Designing an antibody against interleukin-4

The target is interleukin-4, an immune signalling protein, here from the bony fish group Clupeocephala. Its site comprises the last helix, the chain end just beyond it and a neighbouring loop. All structures and outcomes here are computed predictions, not laboratory measurements.

Target sequence: MRTFLLLVLTLVPVSESKLKIDEILLMEIIQSVNGILNGKGEKMDLDQFIPDIYETGHYSKKTLCQAGMALKGKIPSRSHLQRQLNAYAAYTGTGNCSVSTSGECTMKEFLEKTKACCHYLYSAQRT

Starting antibody Fv: VH: EVQLVESGGGLVQPGGSLRLSCAASGFTLSSYKIHWVRQAPGKGLEWVARIYADDGSTNYADSVKGRFTISADTSKNTAYLQMNSLRAEDTAVYYCARDGDDEEGNAFAYWGQGTLVTVSS VL: DIQMTQSPSSLSASVGDRVTITCRASQDIYTILAWYQQKPGKAPKLLIYSAAALASGVPSRFSGSGSGTDFTLTISSLQPEDFATYYCQQSEDLPLTFGQGTKVEIK

Computed backbone of the complex, before any changes:
Amino acid sequence: MRTFLLLVLTLVPVSESKLKIDEILLMEIIQSVNGILNGKGEKMDLDQFIPDIYETGHYSKKTLCQAGMALKGKIPSRSHLQRQLNAYAAYTGTGNCSVSTSGECTMKEFLEKTKACCHYLYSAQRT
Amino acid sequence: EVQLVESGGGLVQPGGSLRLSCAASGFTLSSYKIHWVRQAPGKGLEWVARIYADDGSTNYADSVKGRFTISADTSKNTAYLQMNSLRAEDTAVYYCARDGDDEEGNAFAYWGQGTLVTVSS
Amino acid sequence: DIQMTQSPSSLSASVGDRVTITCRASQDIYTILAWYQQKPGKAPKLLIYSAAALASGVPSRFSGSGSGTDFTLTISSLQPEDFATYYCQQSEDLPLTFGQGTKVEIK
Repeated sequence: MRTFLLLVLTLVPVSESKLKIDEILLMEIIQSVNGILNGKGEKMDLDQFIPDIYETGHYSKKTLCQAGMALKGKIPSRSHLQRQLNAYAAYTGTGNCSVSTSGECTMKEFLEKTKACCHYLYSAQRT
Repeated sequence: EVQLVESGGGLVQPGGSLRLSCAASGFTLSSYKIHWVRQAPGKGLEWVARIYADDGSTNYADSVKGRFTISADTSKNTAYLQMNSLRAEDTAVYYCARDGDDEEGNAFAYWGQGTLVTVSS
Repeated sequence: DIQMTQSPSSLSASVGDRVTITCRASQDIYTILAWYQQKPGKAPKLLIYSAAALASGVPSRFSGSGSGTDFTLTISSLQPEDFATYYCQQSEDLPLTFGQGTKVEIK
């Protein structure tokens, strides 16, 4: 369903549309993260370690691209979350991002910060 | 170097009008949101309005809606605040401010020096 | 509208003291909170954005924390130049709103 929604929205002309594709992608990522954290969505080892790309507290489109990169090899490439992060990076043109940090955090902390980054980007679009 | 310079403040009677200017340099005004923020003497900060000249969108605080109009002239790299039907409670220093780059996001990284508007009979 | 409430309204402290200022939002603003410093006769200066990120050129004795509705600005070792009024500001939703300010006085 979410992949179908993304495909439909990306194929629809936006000349009269009030649809904000990047806002929709951000909300879909938030929903996927919420489902993982509450146990009702995709299953994931929340205790595994992952690079702490949010250690400075800085949030940006590049930071969200780095989140998608850090998840590679940690979750299935076919997962909704991985696909949604890849789609956002492609839509926003941030595809040349790299991950370089000195520390790690748990997957749970990483996902909570990923959701915070999405909320930040969503509000920047609207304010 | 990013700079914002306000001008156009002064003394005006209630019911009067005044136009403030925010001259921008060191960046292209249409690429960023420009905000007006005011501060009554001895009081806190109050957001007034913003414009994003790229898409022409504007938003206003309820206290000024219908009386104030924010606009931009991209050929002059300048934003404006047209203030009509002025009231005593509009007395304040008016600052223009720019949203930060992606790094500072929604925060106001750059501010002008402010221009004083006094509404008094 | 999202109301921002700062505490305390004013405080006096000595050079070297650890100073803590709090800001509470009337609803969830996630981490979309900035802190500003303002000295008399001057425009506000950005200190912290996104609740915890230090703005360019700001001394590391300043730090921010919090998420949701409760936020804190901390000055780890107060300096004479830190005499000022501090404001929090949310930008989660329009209208953008500021706290009422906290005046920090140096003894």

Numbering is sequential along each chain, and residues without a heavy-chain or light-chain label belong to the target. At the start, light-chain Y30 and light-chain I32 lie against the helix around H119, heavy-chain E103 and light-chain Y49 meet the loop at H58, and both chains surround the terminal T127.

What does heavy-chain K33Y + heavy-chain D102N do? The pair is expected to reduce affinity and is dropped. The lysine hydrogen-bonds to the A124 backbone and rests on T127, while the aspartate only grazes H58, Y59 and S60. The variant cannot be placed reliably on the target, so loss of the lysine's contacts is only a possible cause.

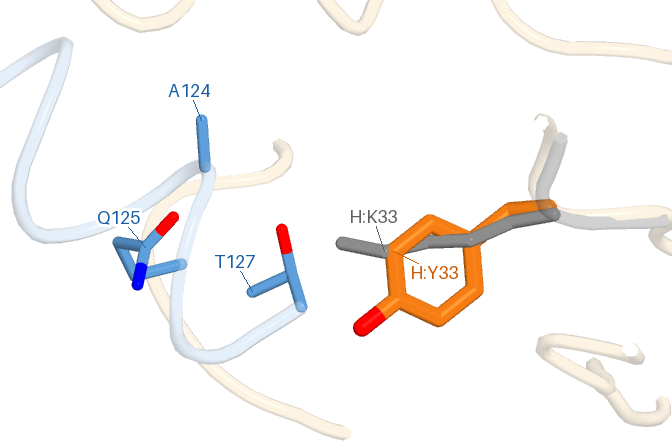
Heavy-chain K33Y is overlaid on the earlier pose near A124, Q125 and T127, with the old side chain gray, the new one orange and target residues blue. The close-ups each come from a single predicted structure, whose polar contacts are dashed; only those that persist from model to model count as bonds in the text.

How does heavy-chain D102L + light-chain E92Y fare? It is expected to reduce affinity, so the starting design stays. Both acidic residues sit at the margin of the interface, the glutamate just reaching S123 and T127. Without a dependable model of the new complex, the contacts cannot explain the decline.

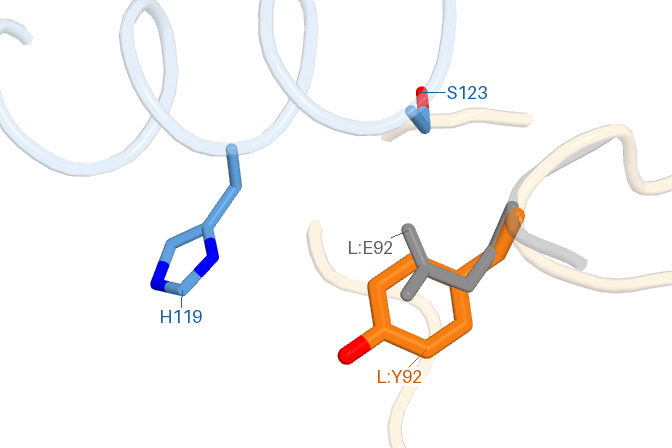
Light-chain E92Y is overlaid on the earlier pose beside H119 and S123.

What follows from heavy-chain G105R + light-chain E92F? Predicted affinity is about the same, and neither mutation is kept. The arginine retains glycine's backbone hydrogen bond to Y120 and also leans on that residue, while the phenylalanine reaches Y122. Contacts shift elsewhere too, and losses, including the hold of heavy-chain N106 on Y120 and A124, may cancel the gains.

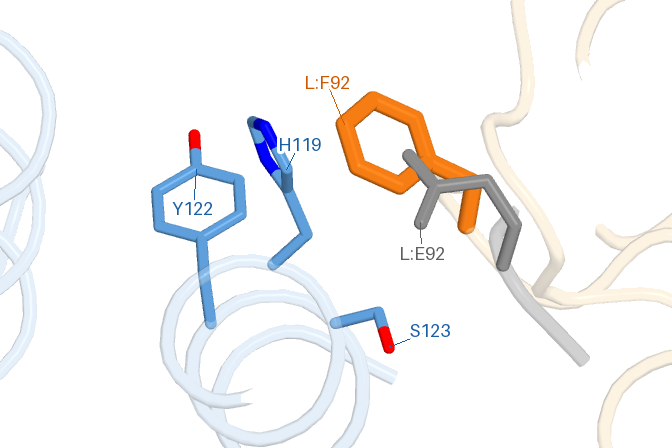
Light-chain E92F is shown with H119, Y122 and S123.

What is the effect of light-chain Y30F + light-chain A53Y? This trial is expected to reduce affinity and is set aside. It removes a hydroxyl from the ring lying on H119 and puts a large ring where alanine skims T56, G57 and H58. Either change could be responsible, since the variant's placement is uncertain.

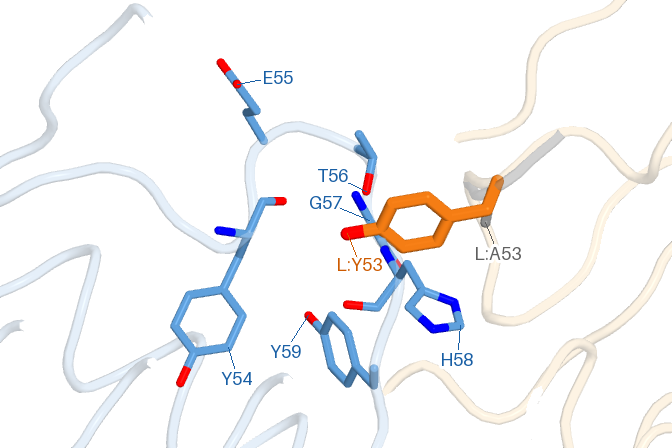
Light-chain A53Y is overlaid on the earlier pose beside target residues Y54 through Y59.

What happens with light-chain S91H + light-chain E92Y? Together they are expected to enhance affinity, giving the best design so far. The old side chains hardly reach S123 and T127, whereas the histidine sits against T127 and the tyrosine against Y122 and S123. Nearby, light-chain D93 gains a salt bridge to R126. Closer packing at the helix end may explain the gain, but this trial does not separate the mutations.

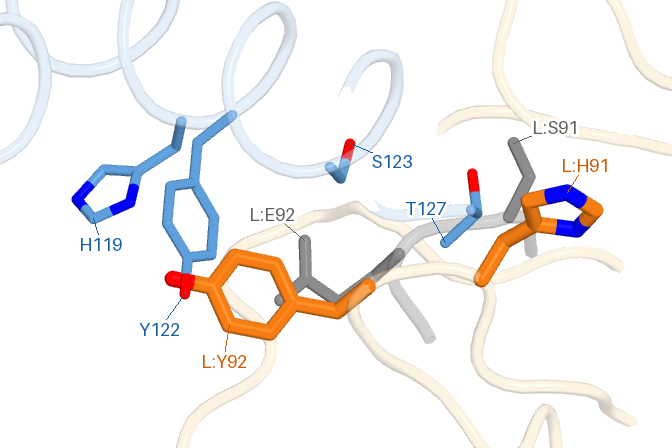
Light-chain S91H + light-chain E92Y is shown with H119, Y122, S123 and T127.

How does heavy-chain D99H compare with this design? It is expected to leave affinity about unchanged and is not adopted. The aspartate only brushes T127, and the histidine finds no lasting contact. Simply removing the negative charge here appears to achieve little.

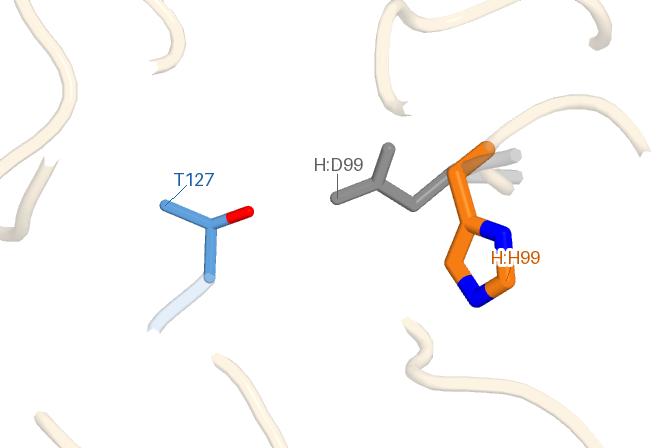
Heavy-chain D99H is shown with T127.

What about heavy-chain D99K + light-chain T31V? The pair is expected to enhance affinity greatly, and both mutations join the best design so far. The lysine lies against T127 and hydrogen-bonds to it and to the A124 backbone, a partner that heavy-chain K33 gives up. The valine meets Y59, where threonine had no stable contact. Lysine's reach and positive charge plausibly suit the exposed oxygens at the end of a helix and chain better than the shorter, mostly neutral histidine, while valine offers Y59 a nonpolar surface.

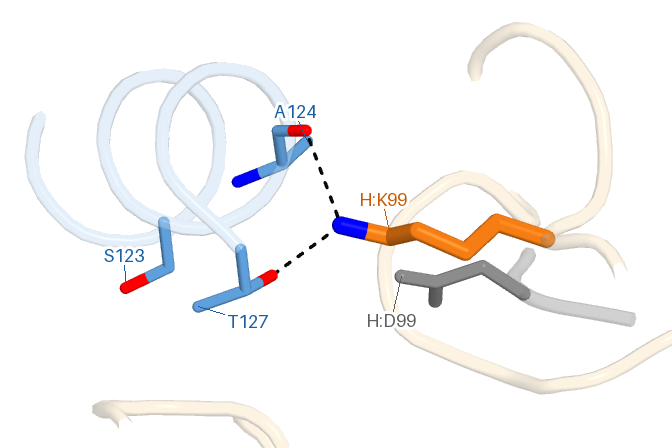
Heavy-chain D99K is shown with S123, A124 and T127.

What does light-chain Y30D do? It is expected to reduce affinity sharply, so the tyrosine stays. Both side chains hydrogen-bond to H119, but only tyrosine also covers A116 and H119. A short, charged group apparently cannot replace that packing, even with the hydrogen bond preserved.

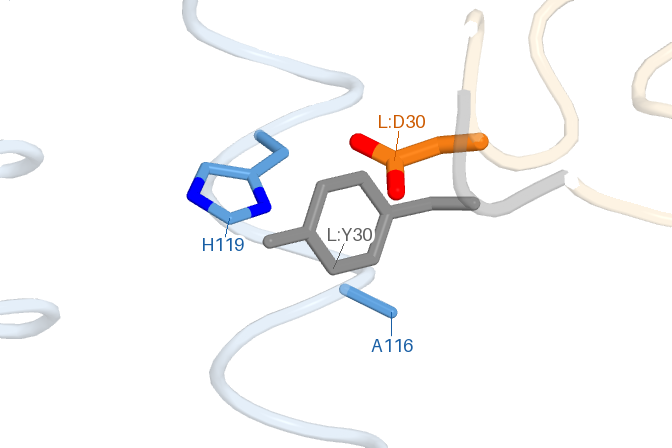
Light-chain Y30D is shown with A116 and H119.

How does the design respond to light-chain I32L + light-chain Y49P? The combination is expected to reduce affinity and is discarded. Leucine touches H119, Y120 and S123 as isoleucine does, while proline loses the tyrosine's faint contact with H58 and Y120. Heavy-chain K99 and heavy-chain N106 also lose their bonds to the A124 backbone. A framework proline or the altered branching of leucine might shift the neighbouring loops.

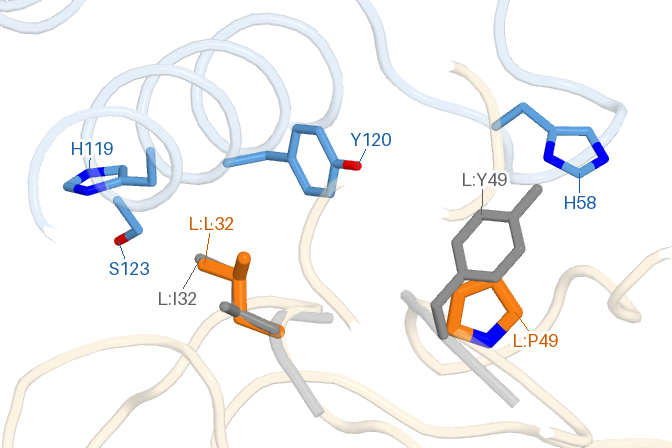
Light-chain I32L + light-chain Y49P is shown with H58, H119, Y120 and S123.

What comes of light-chain Y92V? This mutation is expected to reduce affinity greatly and is not kept. Either residue bonds to S123 through its own backbone, so the contacts do not explain the loss. The ring may support the shape of the antibody loop in a way that a small, branched side chain cannot.

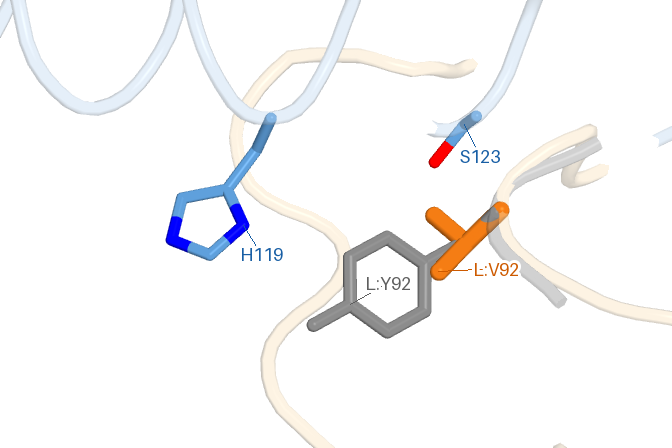
Light-chain Y92V is shown with H119 and S123.

How does heavy-chain N106L fare? Leucine is expected to reduce affinity, so asparagine remains. Both fit against Y120, S123 and A124, but only asparagine's amide can hydrogen-bond to the backbone of Y120 and A124. Because the two are similar in size, the position seems to need polar groups as well as bulk.

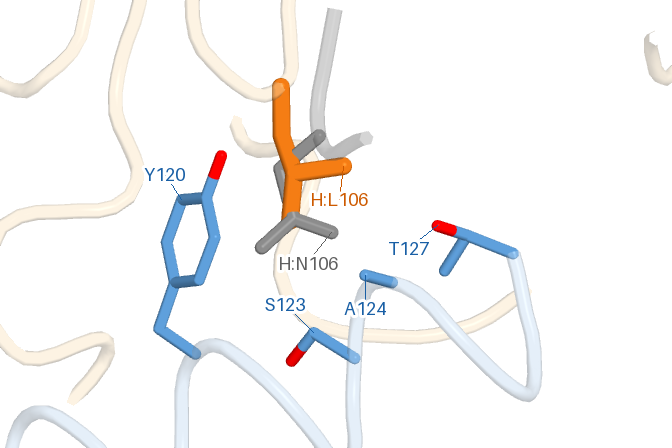
Heavy-chain N106L is shown with Y120, S123, A124 and T127.

What happens when light-chain Y30F + light-chain Y92F removes both hydroxyls? The change is expected to reduce affinity, and both tyrosines stay. Light-chain F30 still covers A116 and H119 but loses the hydrogen bond to H119, while light-chain F92 keeps the backbone bond to S123. The missing H119 bond is a plausible cause, though neither mutation is tested alone.

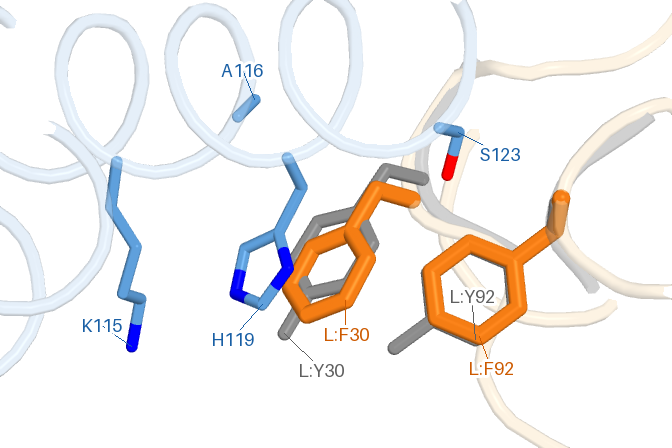
Light-chain Y30F + light-chain Y92F is shown with K115, A116, H119 and S123.

What is the result of light-chain Y30V + light-chain H91L? These mutations are expected to reduce affinity and are dropped. Valine keeps contact with A116 and H119 without the tyrosine's hydrogen bond, and leucine, like histidine in this design, only skims S123 and T127. Heavy-chain N106 also loses its side-chain bonds to the helix backbone, so the cost may be spread across several positions.

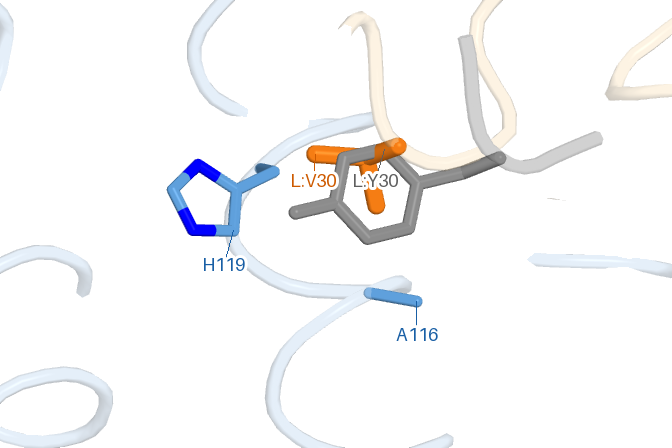
Light-chain Y30V is shown with A116 and H119.

What does light-chain V31T + light-chain H91S do? Restoring these starting residues is expected to reduce affinity, so the best design so far stands. Threonine gives up the valine's contact with Y59, while serine stays as marginal to S123 and T127 as histidine. The lost Y59 packing may matter, although heavy-chain hydrogen bonds rearrange too.

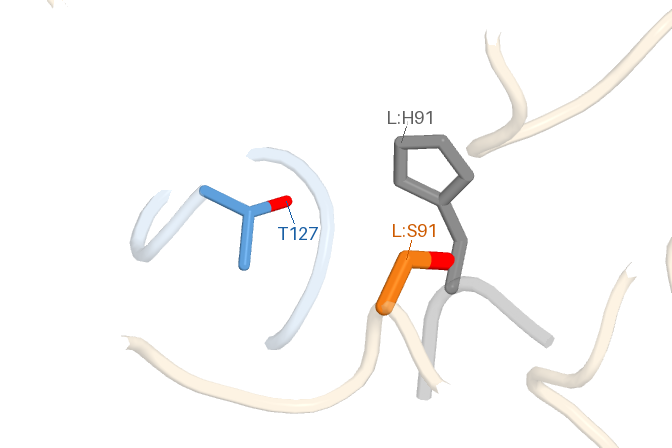
Light-chain H91S is shown with T127.

How does heavy-chain K33Y + light-chain L94F compare? It is expected to reduce affinity steeply and is rejected. The lysine hydrogen-bonds to the Q125 backbone, and both it and the leucine flank T127. Aromatic rings might crowd the chain end, but the variant has no trustworthy bound structure in which to check this.

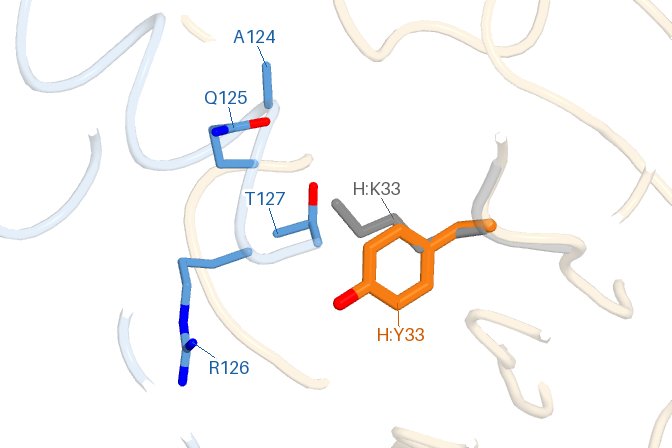
Heavy-chain K33Y is overlaid on the earlier pose near A124, Q125, R126 and T127.

What follows from heavy-chain R50Y + heavy-chain Y52W? The pair is expected to reduce affinity by a wide margin and is not carried forward. Arginine's bond to the R126 backbone gives way to a tyrosine that scarcely reaches R126 and T127. The tryptophan, replacing a residue with no stable contact, only grazes K20. Losing a positive hydrogen-bond donor near the chain end is a likely, though untested, explanation.

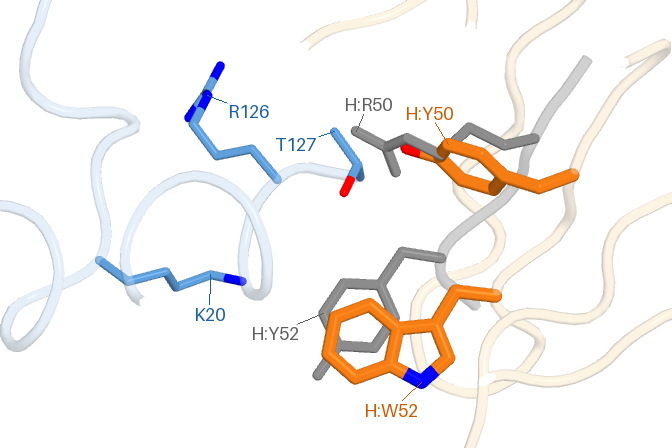
Heavy-chain R50Y + heavy-chain Y52W is shown with K20, R126 and T127.

What does light-chain H91S do alone? It is expected to enhance affinity and is kept. Where histidine makes only glancing contact, serine bonds to T127 through its own backbone, although heavy-chain K99 loses its bond to A124. The smaller residue may let the chain end settle in these surroundings. Since the same mutation fares worse alongside light-chain V31T, the comparison also supports valine at that position.

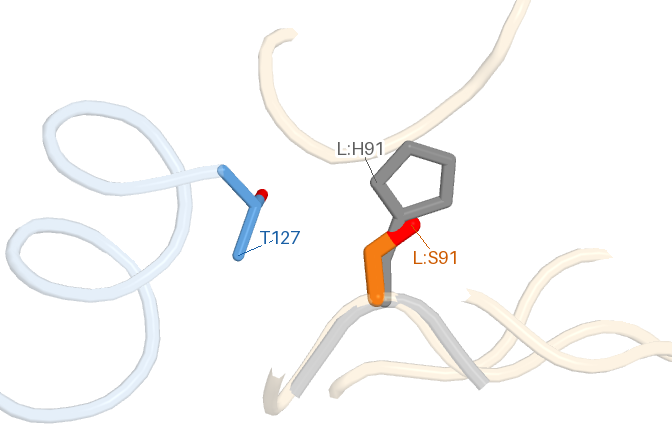
Light-chain H91S is shown beside T127.

This variant is the best design overall, with predicted affinity far above that of the start. It carries heavy-chain D99K + light-chain T31V + light-chain E92Y.

Final sequence: VH: EVQLVESGGGLVQPGGSLRLSCAASGFTLSSYKIHWVRQAPGKGLEWVARIYADDGSTNYADSVKGRFTISADTSKNTAYLQMNSLRAEDTAVYYCARKGDDEEGNAFAYWGQGTLVTVSS VL: DIQMTQSPSSLSASVGDRVTITCRASQDIYVILAWYQQKPGKAPKLLIYSAAALASGVPSRFSGSGSGTDFTLTISSLQPEDFATYYCQQSYDLPLTFGQGTKVEIK

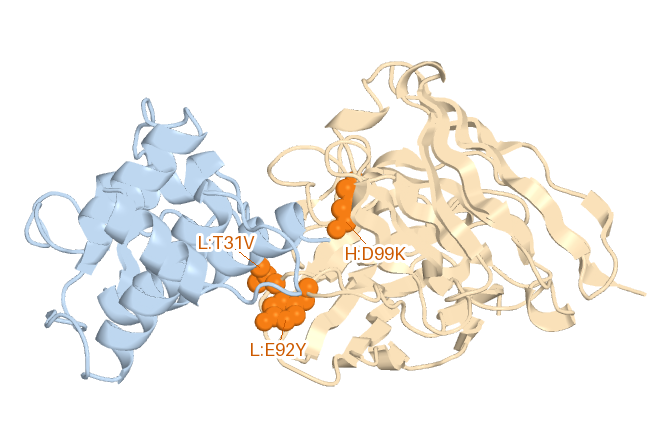
The whole final complex shows the target in pale blue, the binder in pale orange and the side chains that differ from the start as orange spheres.

The predictions favor long, positively charged hydrogen-bond donors around the target's chain end. Heavy-chain K33, heavy-chain R50 and heavy-chain K99 engage Q125 through T127, helped by heavy-chain H35. Light-chain L94 and light-chain L96 give T127 nonpolar neighbours, and in this setting serine is preferred to histidine at light-chain position 91.

Along the helix, they favor packing combined with hydrogen bonding: light-chain Y30 at A116 and H119, and the amide of heavy-chain N106 at Y120 and A124, with nonpolar light-chain I32 alongside. Light-chain position 92 prefers tyrosine to valine, for reasons the contacts leave open. At the target loop, light-chain V31 supplies a small nonpolar surface for Y59, while heavy-chain E103 and light-chain Y49 hydrogen-bond to H58.

The predictions argue against trading the tyrosines on the helix for small side chains, or the asparagine for a purely nonpolar one. On the less certain evidence of paired mutations, they also discourage stripping those tyrosines of their hydroxyls, placing proline at light-chain position 49 and replacing the positive residues around the chain end with aromatic rings.